# A nanobody against a Verrucomicrobiota pyridoxamine 5'-phosphate oxidase putative domain

The surface this nanobody covered was a patch of largely hydrophobic β-strands, bordered by loops carrying polar, acidic and aromatic side chains. It belonged to a Verrucomicrobiota protein containing a putative pyridoxamine 5'-phosphate oxidase domain. All structures and effects on binding were computed, not measured.

Target sequence: MQTEDIRALLQAAPFKPFTVFTVSEKAYPVPHPDFAFLTPNGQMLIIARTDTGAVDLLDVPLIARIEVPARSARKR

Starting nanobody: QVQLVESGGGVVQTGDSLMLSCTVSGHISSILADGWFRQTPRKQREFVAAIIVSVGYTIYGNSVKGRFTVSRDNAKNMVYLRMNSLKPEDTAVYFCAVLRRFRLNLDRPEKYDYWGQGTQVTVSS

Predicted starting complex, target first:
């Protein structure tokens, strides 16, 4: 995953919630920018869990994909 | 509810090392991270370093990476900033600060909840 894409998501105004997935497909939701921190060198994404505050350290190159829900979940 | 007291500042020469200490007391169970910031009269507070208490992970501002080390003695609730290879541009008032649980605003001074009084570091040419 590219660091600049993550930085853009974290800095978006208005902020849009997103979910980070590792190669094992474990999900790390970011409902608010307070729950994630991209290190200055861009190599680590730190995520706090919303329910416990437990901290996960994710290597940015090992992030498989990011999901940004549509404004509308409307399907066709 | 959380008190912070910095110590260890002073006047040193270019190239010297100095270690700052911060005593953290009060209701400490809510702490996610300790941060160090510095301020000169002409600038906003600059992020220096942070340590995440639960995992011991350390983060540094670009201007100090490789020269400064943040550490924490969790048994004593003391936070340290070791500053090596000091330069005149490191001259500033240094503040320790606390960031509460569930918030990862590690480099944003306006998001930190509790602050110490600051300690002056002056690096002579």
């Amino acid at each position: 995953m590219q660091t600049e894409d993550i930085r853009a998501l974290l800095q978006a105004a208005p902020f849009k919630p997103f979910t980070v997935f590792t190669v094992s497909e474990k999900a790390y939701p970011v409902p608010h920018p307070d729950f994630a921190f991209l290190t200055p060198n861009g190599q680590m994404l730190i995520i706090a869990r919303t329910d416990t505050g437990a901290v996960d350290l994710l290597d940015v190159p090992l992030i498989a994909r990011i999901e940004v829900p549509a404004r509308s979940a409307r399907k066709r | 509810q959380v008190q912070l007291v910095e110590s260890g500042g002073g006047v040193v020469q270019t190239g010297d090392s100095l270690m700052l200490s911060c005593t953290v007391s009060g209701h400490i169970s809510s702490i996610l991270a300790d941060g160090w910031f510095r301020q000169t009269p002409r600038k906003q507070r600059e992020f220096v370093a942070a340590i995440i208490v639960s995992v011991g992970y350390t983060i540094y501002g670009n201007s100090v990476k490789g020269r400064f080390t943040v550490s924490r003695d969790n048994a004593k609730n003391m936070v340290y900033l070791r500053m090596n290879s000091l330069k005149p541009e490191d001259t500033a008032v240094y503040f320790c600060a606390v960031l509460r649980r569930f918030r990862l605003n590690l480099d944003r001074p306006e998001k930190y909840d509790y602050w110490g009084q600051g300690t002056q570091v002056t690096v002579s040419s």

Numbering ran sequentially along each chain, without an antibody scheme. The binder's CDR2 lay over target Phe37, Thr39, Pro40, Met44, Ile46, Val55 and Leu57, while CDR3 spanned Asp34, Ala36, Phe37, Ile46 to Ala48, Thr52 and Gly53. Each step mutated the parent sequence, meaning the best design so far.

## Step 1: S54Y

Binder Ser54, in CDR2, only grazed target Val55. The binder was altered by S54Y, and its predicted grip loosened. The variant could not be placed reliably and was dropped. Perhaps this position had little room for a bulky side chain.

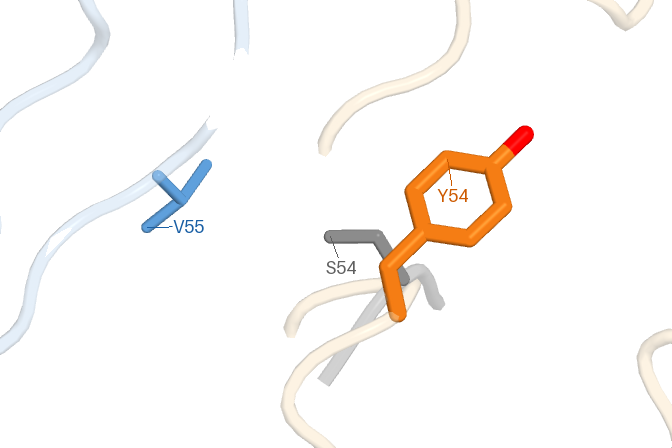
S54Y beside target Val55, with the old side chain gray, the new one orange and target residues blue. Each close-up shows one of several predicted models, with close polar atoms joined by dashes; some don't hold up in repeat predictions, and the text doesn't count them.

## Step 2: L104K and N105K

In CDR3, Leu104 lay against target Ala36, Phe37, Ile46, Ile47 and Ala48 and made a backbone-to-backbone hydrogen bond with Asp34. Binder Asn105 also hydrogen-bonded to Asp34. The L104K/N105K variant gave a predicted loss of affinity and was discarded. No dependable pose emerged. Burying a lysine in leucine's hydrophobic site was plausibly costly, though the mutations were not separated.

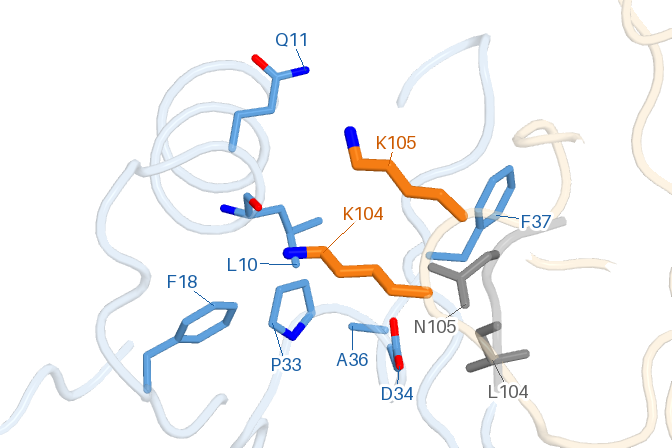
L104K and N105K laid onto the parent's pose, near target Pro33, Asp34, Ala36 and Phe37.

## Step 3: R103F and N105D

Binder Arg103 brushed target Asp34, the hydrogen-bond partner of Asn105. With R103F and N105D, the modelled association seemed to deteriorate, so the parent stood. The pose was uncertain, but removing a positive charge and adding a negative one beside an aspartate probably worked against it.

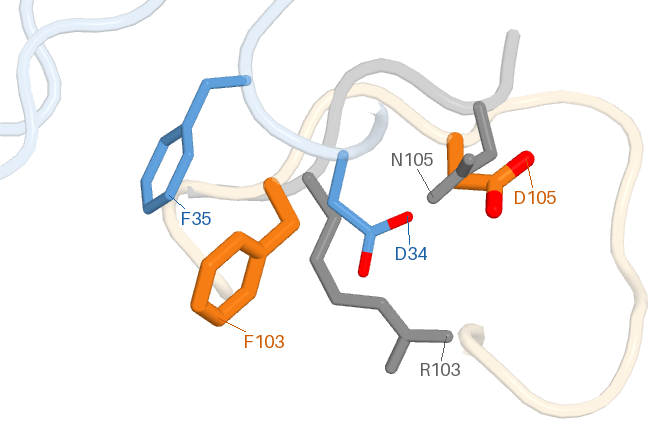
R103F and N105D with target Asp34 and Phe35.

## Step 4: I59A and D107S

Ile59 in CDR2 touched target Phe37 and Pro40, and Asp107 in CDR3 also met Phe37. Per the model, I59A with D107S probably left affinity about unchanged, and the parent was retained. Neither smaller residue kept a steady contact. However, binder Leu32 and Val55 reached target Val55, and binder Tyr57 traded target Leu57 for Phe37, which may have compensated.

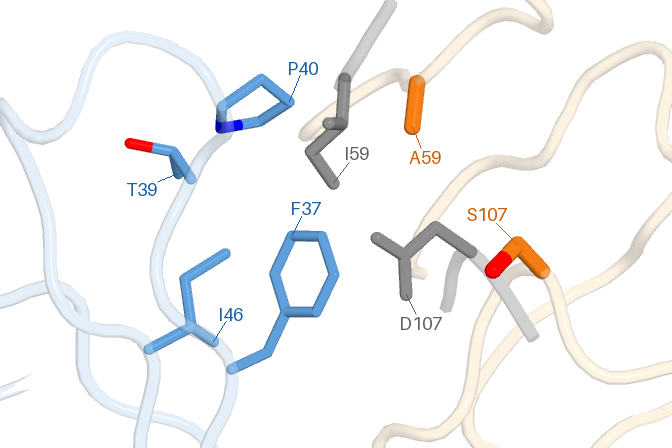
I59A and D107S with target Phe37, Thr39, Pro40 and Ile46.

## Step 5: Y57F and L106Q

Tyr57 in CDR2 rested on target Thr39, Met44, Ile46 and Leu57, and Leu106 in CDR3 on Phe37. When Y57F and L106Q were introduced, the computed verdict was impaired binding, and the pair was set aside. The complex was not confidently modelled. Polar glutamine against an aromatic ring was the likelier culprit, since the other mutation removed only a hydroxyl.

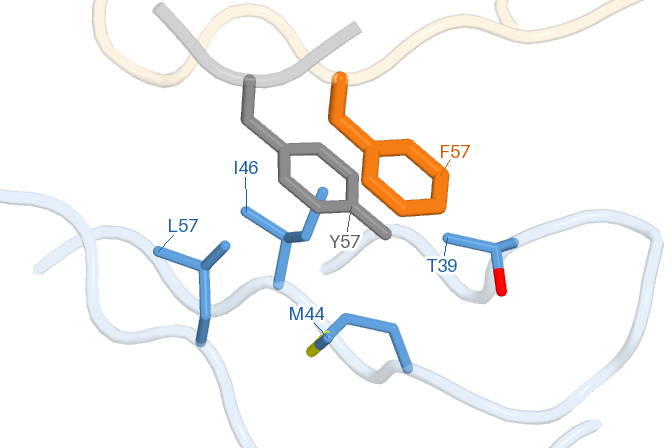
Y57F with target Thr39, Met44, Ile46 and Leu57.

## Step 6: F102I and N105H

Phe102 in CDR3 lay on target Thr52 and Gly53, while Asn105 hydrogen-bonded to Asp34. With F102I and N105H included, the binder was predicted to outbind the parent sequence, and it became the new parent. Ile102 kept Gly53 and exchanged Thr52 for Phe35. His105 preserved the hydrogen bond and also pressed its ring against Asp34. Either improvement in fit could have contributed.

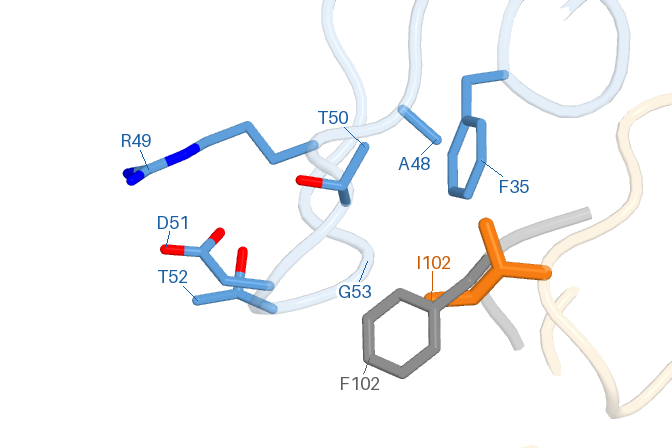
F102I with target Phe35 and the stretch from Ala48 to Gly53.

## Step 7: S54F

Binder Ser54 still made only glancing contact with target Val55. S54F sharply loosened the predicted grip and was rejected. No credible pose was found. As phenylalanine lacks tyrosine's hydroxyl, bulk or the loss of serine seemed the shared problem.

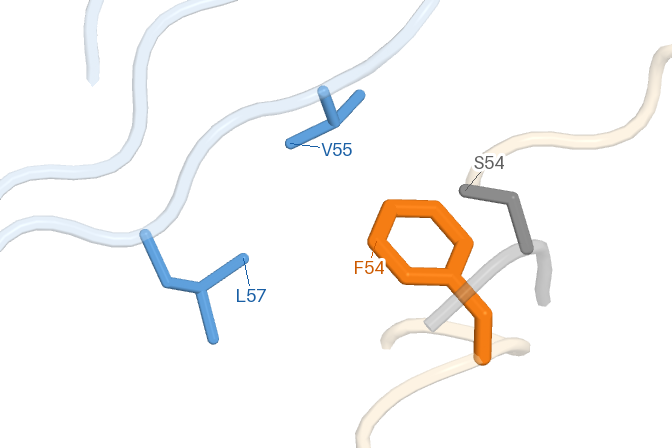
S54F with target Val55 and Leu57.

## Step 8: L106F

Binder Leu106 sat against target Phe37. The L106F variant gave a predicted gain in affinity and was carried forward. Phe106 kept the same partner, and neighbouring Leu104 added side-by-side contact with target Asp34. A broad aromatic face probably complemented Phe37 better than leucine had.

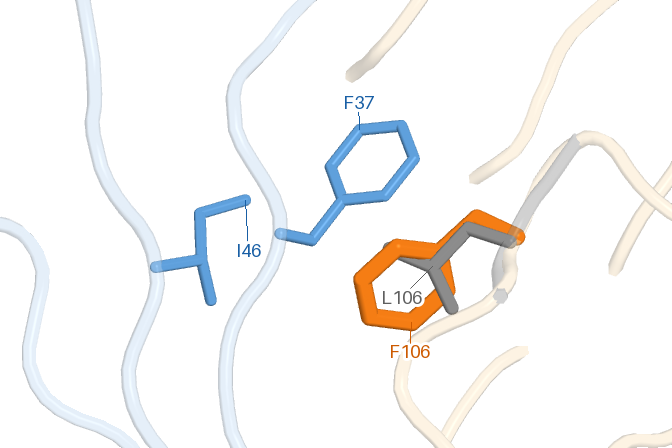
L106F with target Phe37 and Ile46.

## Step 9: I59F and L104H

Binder Ile59 now touched target Phe37, Pro40 and Ile46. Leu104 held its backbone bond to Asp34 and contacted Asp34 to Ala36 and Ile46 to Ala48. With I59F and L104H, the modelled association seemed to deteriorate severely, and neither was kept. The variant had no trustworthy pose. Polar histidine may have suited the leucine site poorly, though crowding by Phe59 was also possible.

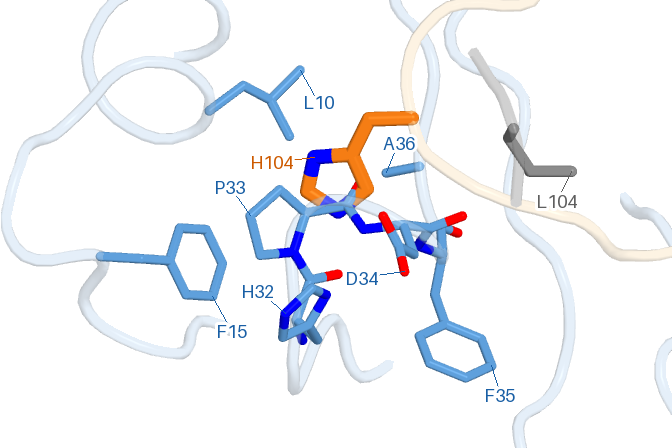
L104H laid onto the parent's pose, near target Phe15 and His32 to Ala36.

## Step 10: S54I

Binder Ser54 lay just within reach of target Val55. Per the model, S54I probably lowered affinity greatly, so serine stayed. Ile54 found no steady partner. Binder Arg103 gained a salt bridge to target Asp34, while Leu104 lost its packing there. These shifts hardly explained so large a loss; CDR2 may have needed a small, polar residue to keep its shape.

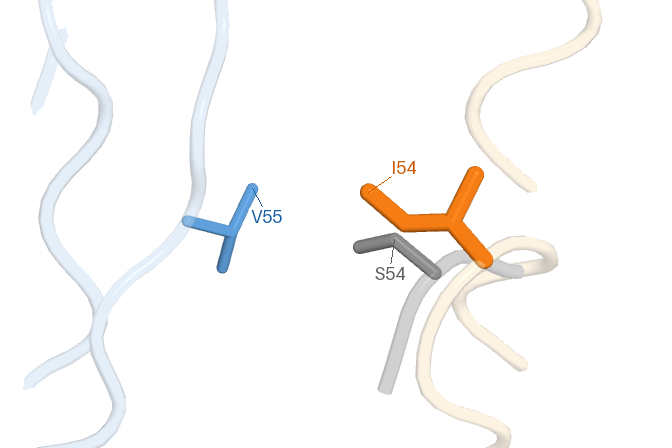
S54I beside target Val55.

## Step 11: R103Y

Binder Arg103 lay against target Asp34. When R103Y was introduced, the computed verdict was weaker binding, and arginine was retained. Tyr103 touched both Asp34 and Phe35, while binder Leu104 traded packing against Asp34 for Phe37. The added aromatic contact apparently did not repay the loss of positive charge beside the aspartate.

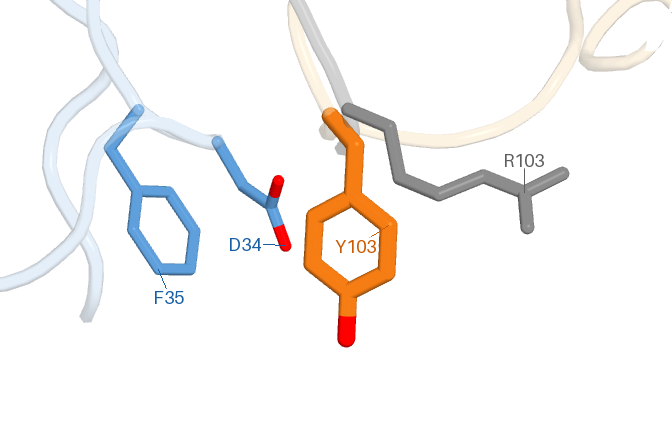
R103Y with target Asp34 and Phe35.

## Step 12: Y57F and R101G

Binder Tyr57 covered target Thr39, Met44, Ile46 and Leu57, whereas Arg101 in CDR3 had no steady contact. With Y57F and R101G included, the binder was predicted to outbind the parent by a wide margin, and replaced it.

Phe57 kept the same partners, and Gly101 had none. Nearby, binder Ile102 reached target Thr50, and Arg103 gained Phe35 and a salt bridge to Asp34. Packing of Ile59 against Pro40 and of Leu104 against Asp34 lapsed. Glycine may have let CDR3 settle more closely, but neither mutation was tested alone.

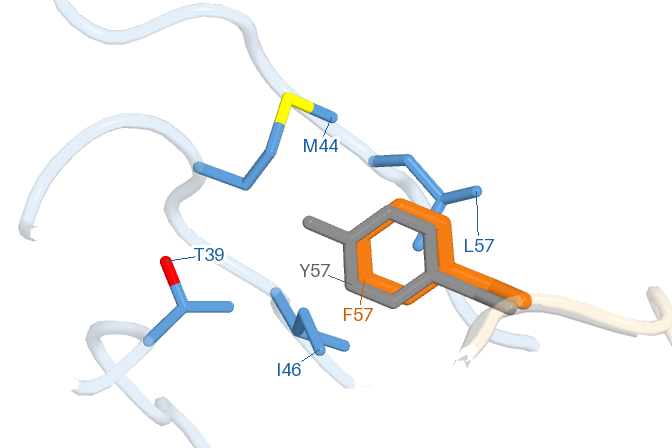
Y57F with target Thr39, Met44, Ile46 and Leu57.

## Step 13: I102G and F106L

Binder Ile102 contacted target Phe35, Thr50 and Gly53, and Phe106 met Phe37. The binder was altered by I102G and F106L, and its predicted grip loosened greatly, so the parent stood. Gly102 merely skimmed Phe35 and Ala48, while Leu106 still touched Phe37. New contacts from binder Val55 to target Leu57 and from Ile59 to Pro40 apparently could not offset stripping one hydrophobic side chain and reversing step 8.

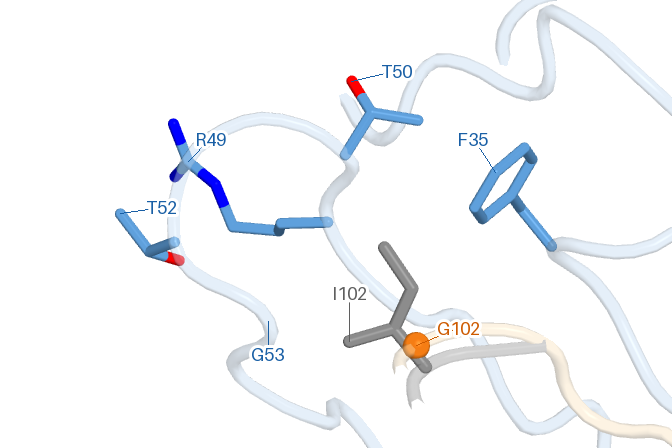
I102G with target Phe35, Arg49, Thr50, Thr52 and Gly53.

## Step 14: I102T and L104Y

Binder Ile102 bridged target Phe35, Thr50 and Gly53. Leu104, backbone-bonded to Asp34, nestled among Phe35 to Phe37 and Ile46 to Ala48. The I102T/L104Y variant gave a large predicted loss of affinity and was dropped. Thr102 only brushed Asp34 and Phe35. Tyr104 kept the backbone bond and most partners but lost Phe35. Weaker hydrophobic cover of Phe35 was one plausible cause.

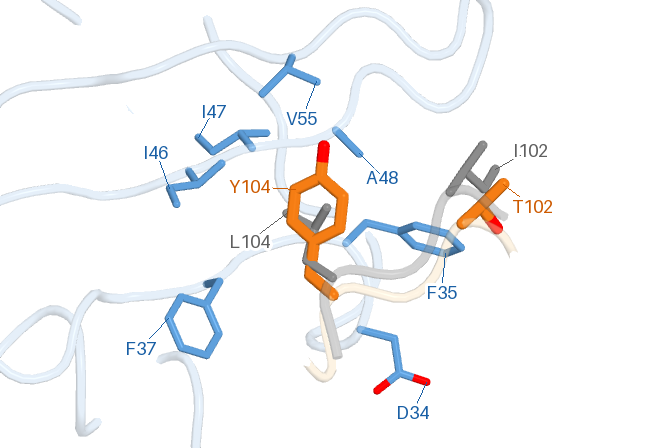
I102T and L104Y with target Asp34, Phe35, Phe37, Ile46 to Ala48 and Val55.

## Step 15: F57G

Binder Phe57 rested on target Thr39, Met44, Ile46 and Leu57. With F57G, the modelled association seemed to hold, and the parent was kept. Gly57 retained only a faint contact with Leu57. Binder Ile52, Val55 and Phe106 picked up target Val55, Leu57 and Ile46, respectively, perhaps making the ring dispensable.

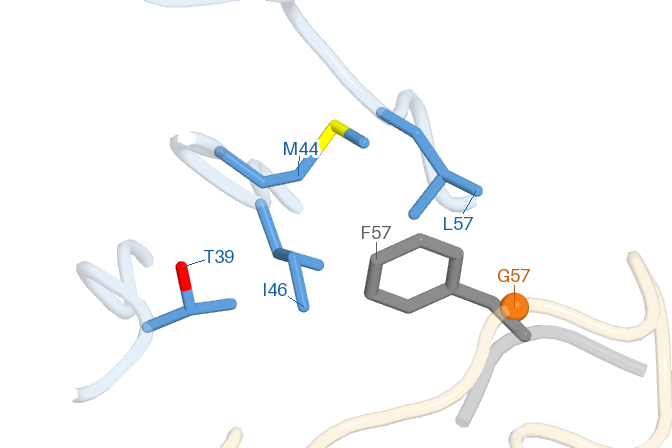
F57G with target Thr39, Met44, Ile46 and Leu57.

## Step 16: R103L and L104Y

Binder Arg103 formed a salt bridge with target Asp34 and touched Phe35, while Leu104 occupied its hydrophobic site and backbone-bonded to Asp34. Per the model, R103L with L104Y probably lowered affinity sharply, and both were discarded. No reliable pose remained. Losing the charge pair and enlarging the side chain at 104 could each have contributed.

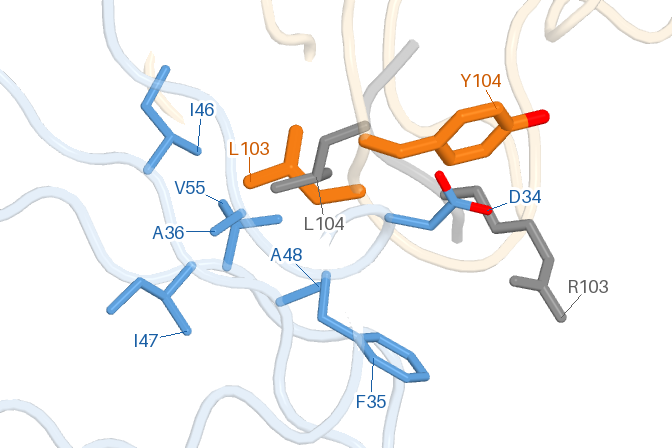
R103L and L104Y with target Asp34 to Ala36, Ile46 to Ala48 and Val55.

## What this target wanted

The best design came from step 12 and carried Y57F, R101G, F102I, N105H and L106F. It was predicted to bind far better than the start, through a confidently modelled interface.

Final nanobody: QVQLVESGGGVVQTGDSLMLSCTVSGHISSILADGWFRQTPRKQREFVAAIIVSVGFTIYGNSVKGRFTVSRDNAKNMVYLRMNSLKPEDTAVYFCAVLRGIRLHFDRPEKYDYWGQGTQVTVSS

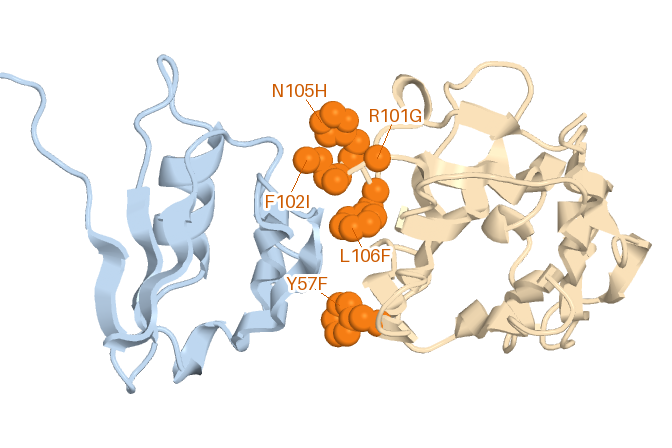
The final complex, with the target pale blue, the binder pale orange and side chains that differ from the start as orange spheres.

The predictions favored an interface carried by CDR3. Binder Leu104 sat at its centre, bonding through its backbone to target Asp34 and filling the hydrophobic site beside it. Around it, they favored positive Arg103 and hydrogen-bonding His105 at Asp34, aromatic Phe106 against Phe37, and aliphatic Ile102 across Phe35, Thr50 and Gly53. Gly101 possibly helped by adding flexibility.

Binder Ile52, Val55, Phe57 and Ile59 added hydrophobic cover from CDR2, and framework Asn62 hydrogen-bonded to the backbone of target Pro40. Shrinking 57, or 59 together with 107, was tolerated.

The predictions argued most directly against large hydrophobic residues in place of binder Ser54 and against giving up the charge at 103. On the evidence of paired mutations, they also disfavored charged or aromatic residues at 104, small ones at 102, lysine or aspartate at 105, and glutamine at 106.